The surface at stake is a patch of helix and neighbouring loop on odorant binding protein 5 from Chrysopinae, the green lacewings. Proteins of this family carry small, greasy odour molecules in insects. The binder is a nanobody, a single antibody domain that reaches its target through three loops. Every structure and every outcome below is computed, not measured, so whether any of these designs really binds is unknown.

Target sequence: MKNFITLCVIAAAFCIVQNQAKITAEQQKTFKQRSEECKTETKVDPQLIENVKKGEAVSSDDFKAYAICLTKRLQLLNDAGDVNMEKALSLLPAGEDKAAAQKSLEKCQNIKVDELNNTKFLRSLCIYKEFKGIL

Starting binder sequence: QVKLQESGGGLVQPGESLTLSCAVSVRIYQFVALGWYRQAPGKQREMVASISRDGSTNYLDSVKGRFTVSRDNTKNTVKLQMNSLKPEDTAIYYCNALYRFDSFRIAYWGQGTQVTVSS

In silico complex, binder last:
């Protein structure tokens, strides 16, 4: 009894961690589809996307259009540059701390610079950070 | 809006000097690094010189001792002094600024200025 209870607690913790890291198969399909649409639309170099995933420097001129396209097509950012909080929270993996994510996404909405497309770009990067490379 | 505009390129003879200048439309102190890259026909773009916010510099080995990068925070300019120019230095030279935004590094580029050293 005692050893069985200990094993179940450990296994339950492991399952919870795995569930927090997973998005649904349908969400993965949607992210991939929108990414491919934006790669075609903006003609971004696919290697640049991989470099951003590795944490390398992102060229503003080469990546901006792709980043804005992707957040728009995922309905995370509108044409005025406003973050769609409800949609963004709905796309998080199951088990994510939505209150903490909301705080982080509110910081994204507070970013504002002179030019609208630059505001959209920085907000898109901010949103990307919250999704930890799912995009 | 961040804009970088290079000037000072041209055609020179071997052994001569050129000074490239890059005018930046915002205060350059906000960048963690500023510098110069070059691209010769058929070759990849390569870093030539960089200068960090604290004034530390780094140079491509083939230009050390001949090229000097500097910055002027008051004029918002970055300069590259190129001495003892060789035909191998022929390239388009690009100004570059690196901005840290949260965990991201964002690179800004100028349009480039041609430097040609006659053979």
């Amino acid at each position: 009894m005692k050893n069985f209870i200990t094993l179940c607690v450990i296994a339950a913790a492991f399952c919870i961690v795995q569930n927090q890291a997973k998005i649904t198969a349908e969400q993965q399909k949607t992210f991939k589809q929108r990414s491919e649409e934006c790669k075609t639309e903006t003609k971004v170099d696919p290697q640049l996307i991989e470099n951003v995933k590795k944490g390398e420097a992102v060229s503003s001129d080469d990546f901006k259009a792709y980043a804005i396209c992707l957040t728009k097509r995922l309905q995370l950012l509108n044409d005025a540059g406003d973050v769609n909080m409800e949609k963004a929270l709905s796309l998080l993996p199951a088990g994510e701390d939505k209150a903490a994510a909301q705080k982080s996404l509110e910081k994204c909405q507070n970013i504002k610079v002179d030019e609208l497309n630059n505001t959209k770009f920085l907000r898109s990067l901010c949103i990307y950070k919250e999704f930890k490379g799912i995009l | 809006q961040v804009k970088l505009q290079e000037s000072g390129g041209g055609l020179v003879q071997p052994g001569e000097s050129l000074t490239l200048s890059c005018a930046v439309s915002v205060r350059i102190y906000q960048f963690v690094a500023l510098g110069w890259y070059r691209q010769a026909p058929g070759k990849q773009r390569e870093m030539v010189a960089s200068i960090s916010r604290d004034g530390s510099t780094n140079y491509l080995d083939s230009v050390k001792g001949r090229f000097t990068v500097s910055r002027d925070n008051t004029k918002n300019t970055v300069k590259l002094q190129m001495n003892s120019l060789k035909p191998e230095d022929t390239a388009i030279y690009y100004c570059n600024a690196l901005y840290r935004f949260d965990s991201f590094r964002i690179a800004y580029w100028g349009q480039g200025t041609q430097v040609t050293v006659s053979s």

Residues are numbered sequentially along each chain. On the target, the helices offer greasy side chains (Val52, Phe63, Phe121, Leu122, Leu125) beside polar or charged ones (Ser60, Tyr128, Lys129). The loops add Ala57, Val58 and Ile111, with acidic Asp114 and Glu115 close by. In the binder, the first loop includes residues 28 to 31 and the third includes 98 to 108. The starting design is the first baseline, and the model cannot place it on the target with confidence.

## Step 1: L98W/F101H/F104I

A colleague thinks the L98W/F101H/F104I variant binds the target more poorly than the baseline. Is that so?

Yes, the colleague is right, as far as prediction goes: it ranks worse, and the baseline stays. All three positions lie in the binder's third loop. Neither version has a trustworthy placement, so no contacts explain the result. One inference is that His101, more polar than Phe, suits a greasy patch less well, but the three substitutions cannot be separated.

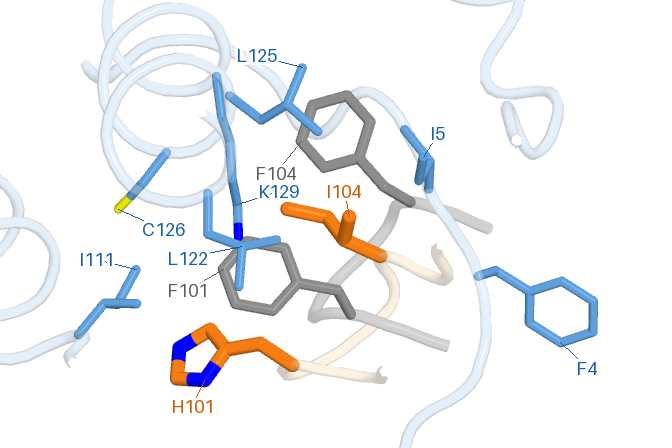
F101H and F104I near target residues Ile111, Leu122, Leu125, Cys126 and Lys129, with the old side chains gray, the new ones orange and the target's residues blue. Dashes in these pictures mark polar contacts in a single prediction; the text follows the consensus of the predictions, so the two can differ.

## Step 2: R105F/I106P/Y108W

Does R105F/I106P/Y108W cost anything in binding to the target?

Yes, some binding is lost in the prediction, and the baseline stays. These third-loop substitutions bring in two large aromatics and a proline. Again neither version is placed reliably, so contacts are silent. Proline stiffens a backbone and cannot donate a backbone hydrogen bond, which may be part of the trouble, though the blame could lie with any of the three.

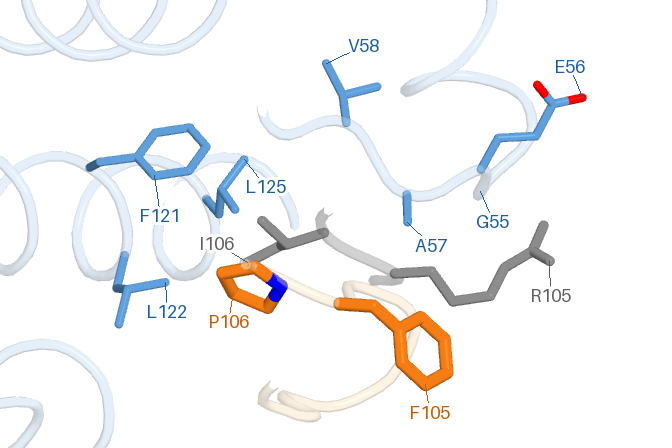
I106P and R105F near target residues Ala57, Val58, Phe121, Leu122 and Leu125.

## Step 3: F104D

Does the F104D variant hold on to the target more tightly?

Seemingly not; its predicted grip loosens, and Phe104 stays in the baseline. This is a single substitution, so the loss belongs to it alone. No dependable contacts exist before or after. The likely reason is simple: Asp swaps a large greasy ring for a small negative charge, a poor exchange on a surface rich in greasy side chains.

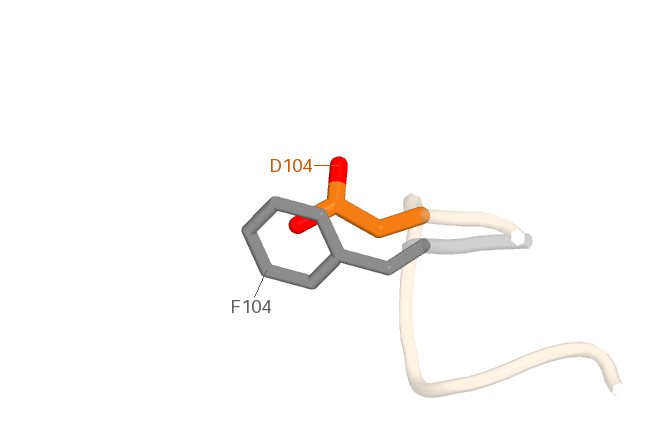
F104D, with the old binder laid onto the new pose and no target residue close enough to be drawn.

## Step 4: D102F

Is D102F expected to be affinity-enhancing or affinity-reducing?

Expected to be enhancing, and by a large margin; D102F joins the baseline. Asp102, in the middle of the third loop, had no dependable placement. Phe102 does: its ring rests against the target's Cys126 and Lys129. The inference is that a broad aromatic side chain gives this part of the loop something to bury, where a small charged one did not.

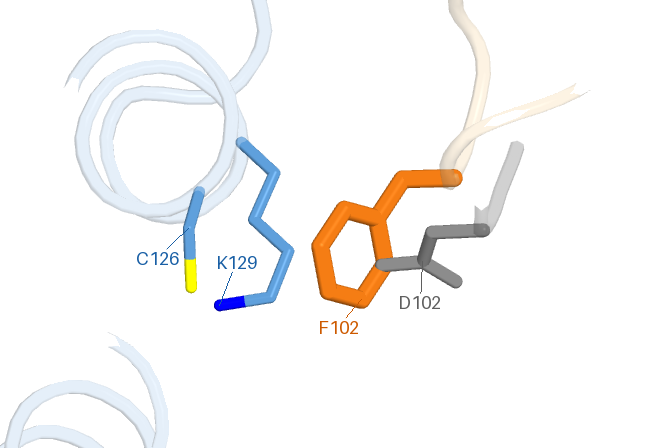
D102F beside target residues Cys126 and Lys129.

## Step 5: Y108Q

Following Y108Q, how does the binder compare with the baseline in its binding to the target?

It is predicted to bind worse, and Tyr108 stays. At the end of the third loop, Tyr108 lies against the target's Ser60; Gln108 makes a hydrogen bond to Ser60 instead. Elsewhere, Phe101 loses Ile111 and Ile106 loses Phe121, while Phe104 gains Tyr128. One hydrogen bond apparently does not repay the loss of the aromatic ring and those greasy contacts.

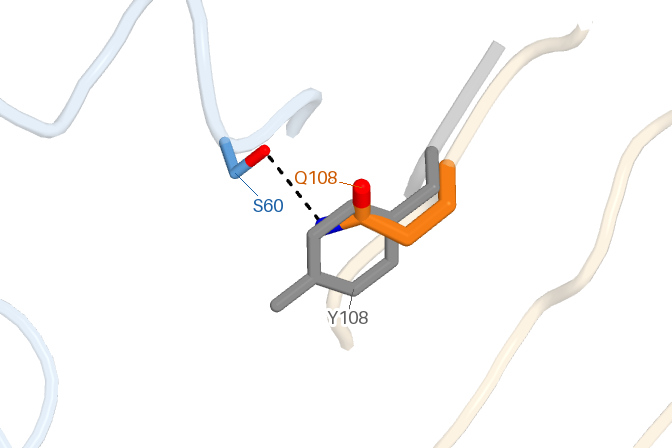
Y108Q beside target residue Ser60.

## Step 6: F102N/R105P/Y108F

Is F102N/R105P/Y108F an upgrade?

No, a downgrade, and the predicted drop is large; the baseline stays. Before, Phe102 covers Cys126 and Lys129, Arg105 lies on Ala57 and pairs backbone to backbone with Val58, and Tyr108 touches Ser60. Afterwards the model has no reliable placement for any of them. Asn102 is small and polar, and Pro105 cannot donate a backbone hydrogen bond; either may contribute, but the step does not say which substitution matters most.

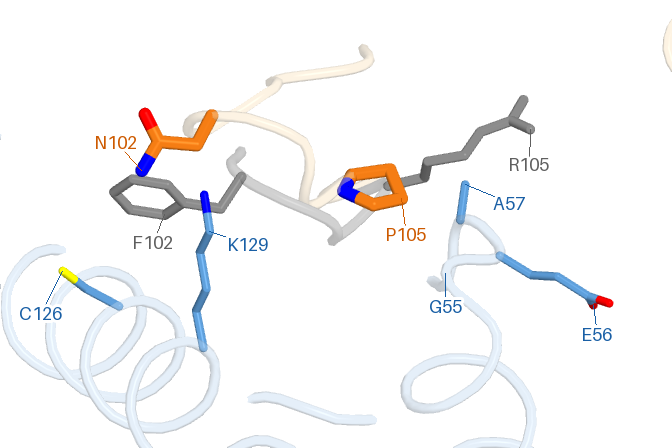
R105P and F102N near target residues Ala57, Cys126 and Lys129.

## Step 7: F104L/R105Y/I106L

The same colleague expects the F104L/R105Y/I106L variant to bind more poorly than the baseline. Is that right?

Yes, and by a wide margin in the prediction; the baseline stays. Phe104 sits against Val52 and Leu125, Arg105 against Ala57 with its backbone bonded to Val58, and Ile106 against Ser60, Phe121 and Leu125. None of this survives with confidence. Since Leu is also greasy, greasiness alone seems not to be enough here; side-chain shape probably counts too, though the three effects are entangled.

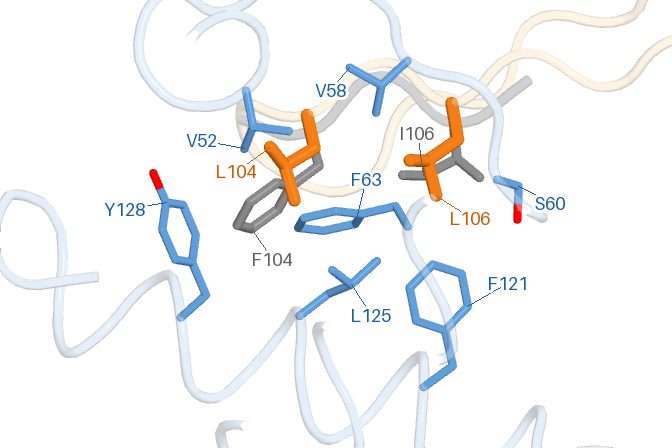
I106L and F104L near target residues Val52, Ser60, Phe121, Leu125 and Tyr128.

## Step 8: F104N/I106R/Y108E

Does F104N/I106R/Y108E cost us any binding?

Yes, a great deal of it is predicted to go, and the baseline stays. Three side chains that met the target, Phe104 at Val52 and Leu125, Ile106 at Ser60, Phe121 and Leu125, and Tyr108 at Ser60, give way to polar or charged ones, and the confident placement disappears. Putting polarity and charge where greasy contacts were is the plausible cause, shared among the three.

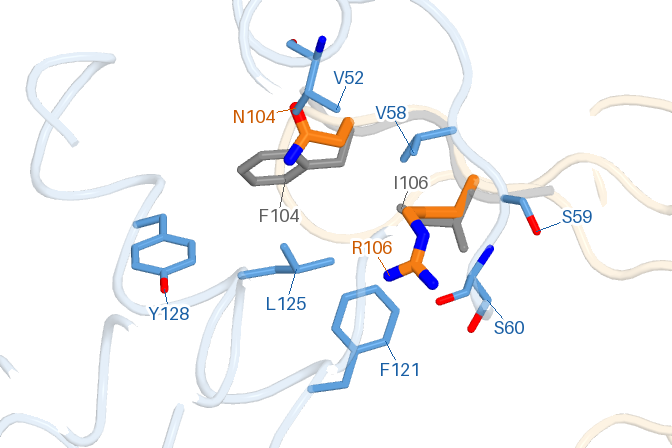
I106R and F104N, with the variant laid onto the earlier design's pose, near target residues Val52, Ser60, Phe121 and Leu125.

## Step 9: F102L/I106V/A107S

Is the grip on the target tighter with F102L/I106V/A107S?

Seemingly not; it is predicted to loosen, and the baseline stays. Leu102 still reaches Cys126 and Lys129, and Ser107 keeps the backbone bonds to Val58 and Ser60 that Ala107 made. Phe104 even gains Tyr128. The visible loss is at position 106, where Val keeps Ser60 but drops Phe121 and Leu125. Val is smaller than Ile, which fits, but the other two substitutions are not cleared.

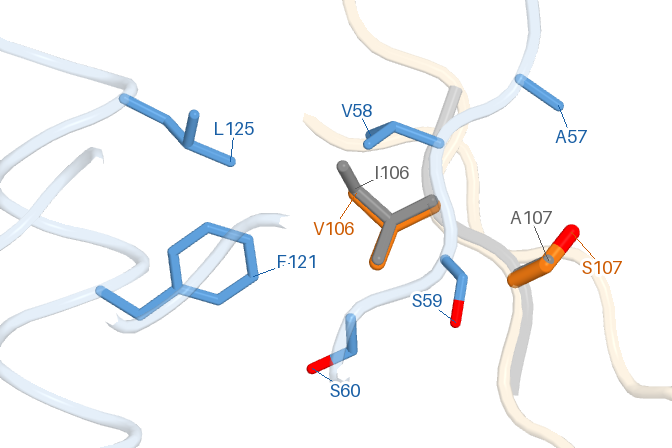
I106V and A107S near target residues Val58, Ser60, Phe121 and Leu125.

## Step 10: F101I

Should F101I be expected to enhance affinity or to reduce it?

Neither: the prediction puts it level with the baseline, which stays as it was. Phe101 touches Ile111, Leu122, Leu125 and Cys126, whereas Ile101 keeps only Leu122. A hydrogen bond from the backbone of the binder's Gln1 to Asp114 goes as well. The contacts alone would suggest a loss, so they do not explain the tie.

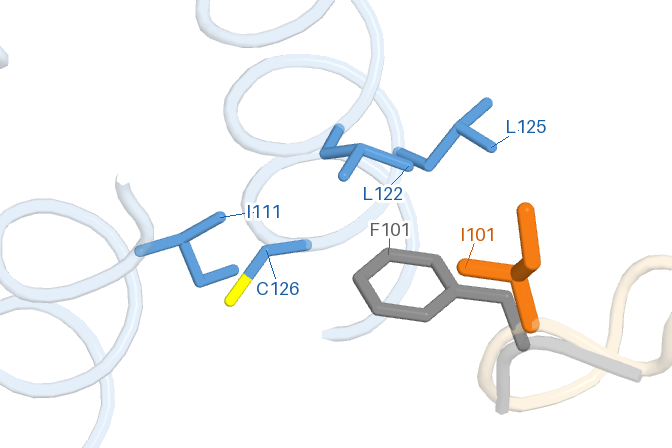
F101I near target residues Ile111, Leu122, Leu125 and Cys126.

## Step 11: F31I/F101I/R105K

After F31I/F101I/R105K, how does the binder's hold on the target compare with the baseline's?

It is predicted to be better, and all three substitutions join the baseline. Ile101 touches Leu122 and Leu125. Lys105 keeps everything Arg105 had: Ala57 and the backbone pairing with Val58. Position 31, in the first loop, has no steady contact either way. Nearby, Tyr29 gains Leu122 and Phe102 gains Ile111 and Leu125, while Gln1 again loses Asp114. F101I alone made no difference, so the gain probably needs F31I, R105K or the combination; which one is unresolved.

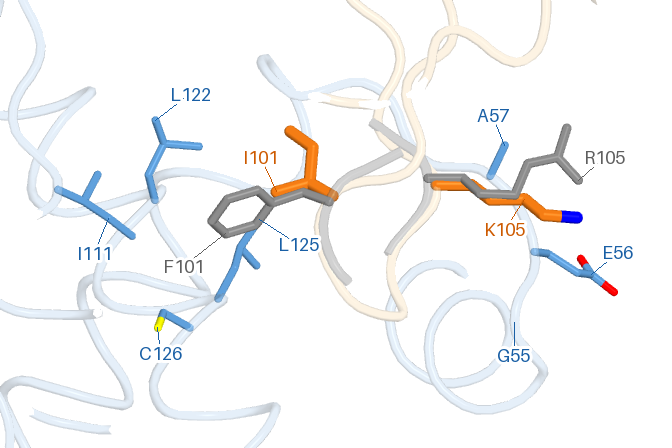
R105K and F101I near target residues Ala57, Ile111, Leu122, Leu125 and Cys126.

## Step 12: I28S/S103G/A107L

Is I28S/S103G/A107L an upgrade?

Yes, a predicted upgrade, and all three substitutions join the baseline. The contacts do not say why. Position 28, in the first loop, and position 103, in the third, have no steady contact before or after. Leu107 keeps the same backbone hydrogen bonds to Val58 and Ser60 that Ala107 made. No single substitution can claim the credit.

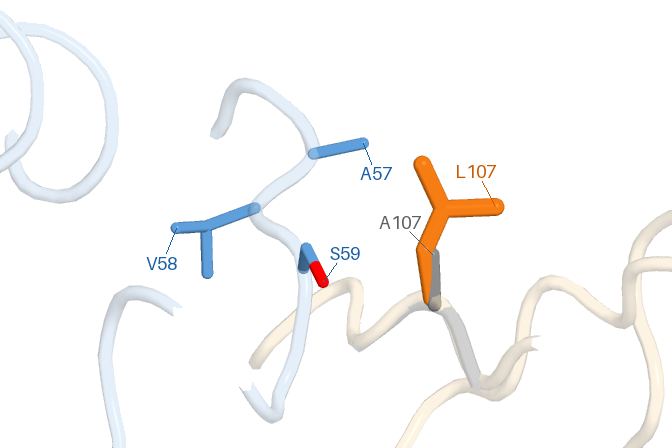
A107L near target residues Ala57, Val58 and Ser59.

## Step 13: L98F/I106N/Y108M

Is a colleague right to say that the L98F/I106N/Y108M variant binds more poorly than the baseline?

Yes, far more poorly by prediction, and the baseline stays. Leu98 only grazes Ala57, but Ile106 is set against Ser60, Phe121 and Leu125, and Tyr108 against Ser60. With the substitutions, no position keeps a reliable placement. Polar Asn in place of greasy Ile106 is a reasonable suspect, not a proven one, since three positions change together.

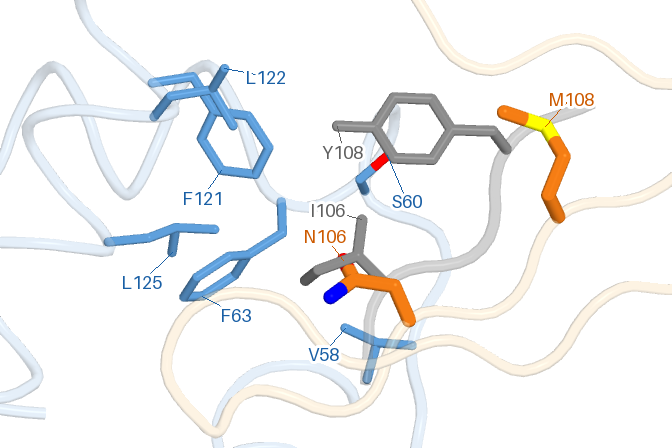
I106N and Y108M near target residues Ser60, Phe121, Leu122 and Leu125.

## Step 14: L107Y

Does L107Y cost us anything in binding?

No cost is predicted; binding holds about level, and the baseline keeps Leu107. Tyr107 retains the backbone hydrogen bonds to Val58 and Ser60, and its side chain adds contact with Ala57 and Val58. That extra contact brings no predicted gain, which suggests that the backbone matters more than the side chain at this position.

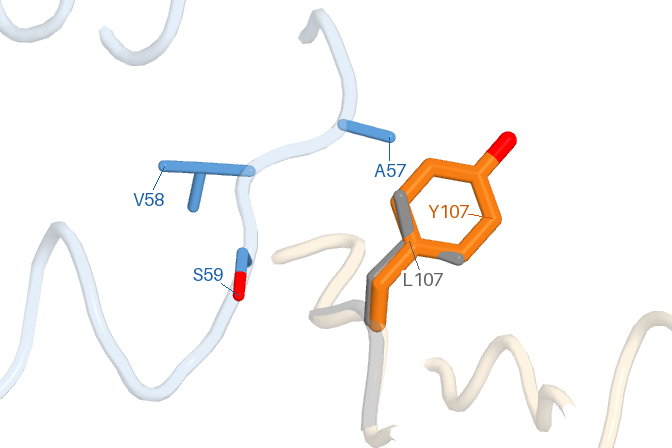
L107Y near target residues Ala57, Val58 and Ser59.

## Step 15: F104L/I106E/L107M

Does F104L/I106E/L107M give the binder a firmer hold on the target?

Seemingly not; the hold is predicted to weaken greatly, and the baseline stays. By now Phe104 touches Val52, Leu125, Tyr128 and Leu135, Ile106 meets Ser60, Phe121 and Leu125, and Leu107 supplies its backbone bonds. All of it drops out of confident view. A negative charge replacing Ile106 among greasy neighbours likely hurts, but its share cannot be measured here.

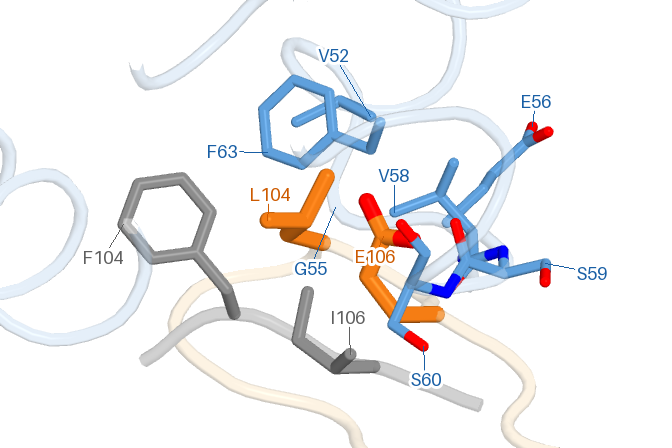
F104L and I106E, with the variant laid onto the earlier design's pose, near target residues Val52, Val58, Ser60 and Phe63.

## Step 16: L98S/L107Q/Y108R

Would you expect L98S/L107Q/Y108R to raise affinity or lower it?

Lower it, and by a lot, according to the prediction; the baseline stays. Gln107 keeps the backbone bonds and adds Ala57, so position 107 shows no obvious damage. Ser98 loses its light touch on Ala57, and Arg108 has only a marginal contact with Ser60. Farther off, Ile101 loses Leu122 and Leu125, and Ile106 loses Phe121. Replacing the Tyr108 ring with a charged, flexible chain may be part of the cause.

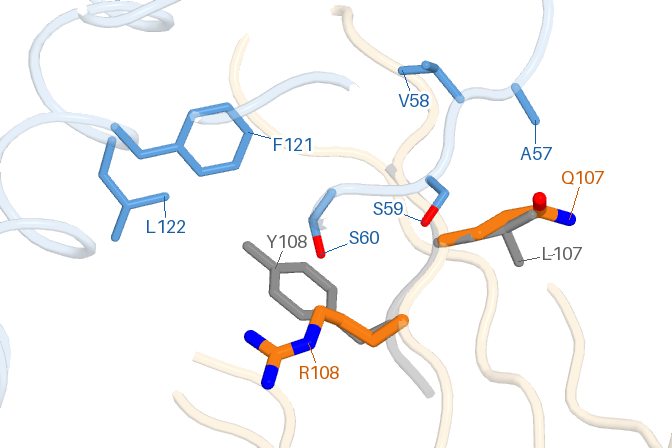
L107Q and Y108R near target residues Ala57, Val58, Ser60, Phe121 and Leu122.

## What this target wants from a binder

The best design overall is the baseline left by step 12, carrying I28S, F31I, F101I, D102F, S103G, R105K and A107L. It is predicted to bind far better than the start.

Final binder sequence: QVKLQESGGGLVQPGESLTLSCAVSVRSYQIVALGWYRQAPGKQREMVASISRDGSTNYLDSVKGRFTVSRDNTKNTVKLQMNSLKPEDTAIYYCNALYRIFGFKILYWGQGTQVTVSS

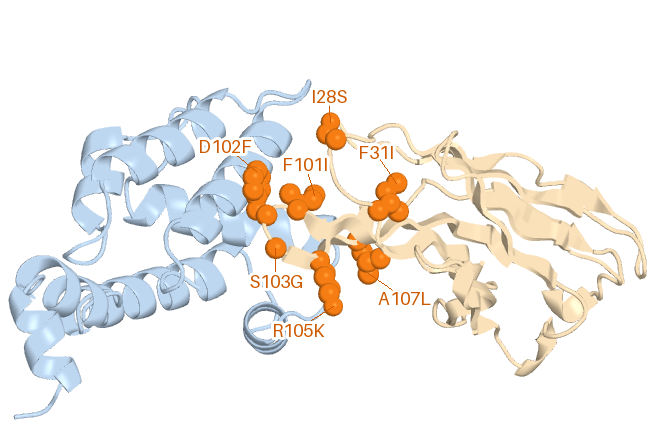
The whole final complex, target pale blue and binder pale orange, with the side chains that differ from the start as orange spheres.

The predictions favor a third loop that presents greasy and aromatic side chains to the target's helices. Position 102 has the clearest lesson: Phe, lying over Cys126 and Lys129, far outranks Asp. Leu and Asn there appear only in losing groups. Position 104 also favors Phe, against Val52 and Leu125; Asp loses on its own, and Ile, Leu and Asn lose in company.

Position 106 favors Ile, reaching Ser60, Phe121 and Leu125. Every replacement tried, whether greasy, polar, charged or proline, falls in a losing group, so the pattern is consistent but never isolated. Position 108 favors Tyr against Ser60: Gln alone is worse, and the other replacements lose in company.

Other positions are more forgiving. Position 101 accepts Ile as well as Phe. Position 105 accepts Lys, which keeps Arg's contacts, while Phe, Tyr and Pro appear only in losing groups. Position 107 works mainly through its backbone, bonded to Val58 and Ser60, and takes Leu or Tyr equally well. The gains that came with changes at 28, 31 and 103 remain unassigned.

What the predictions advise against is charge or small polar groups at 102, 104 and 106, and trading away Tyr108 for a hydrogen bond.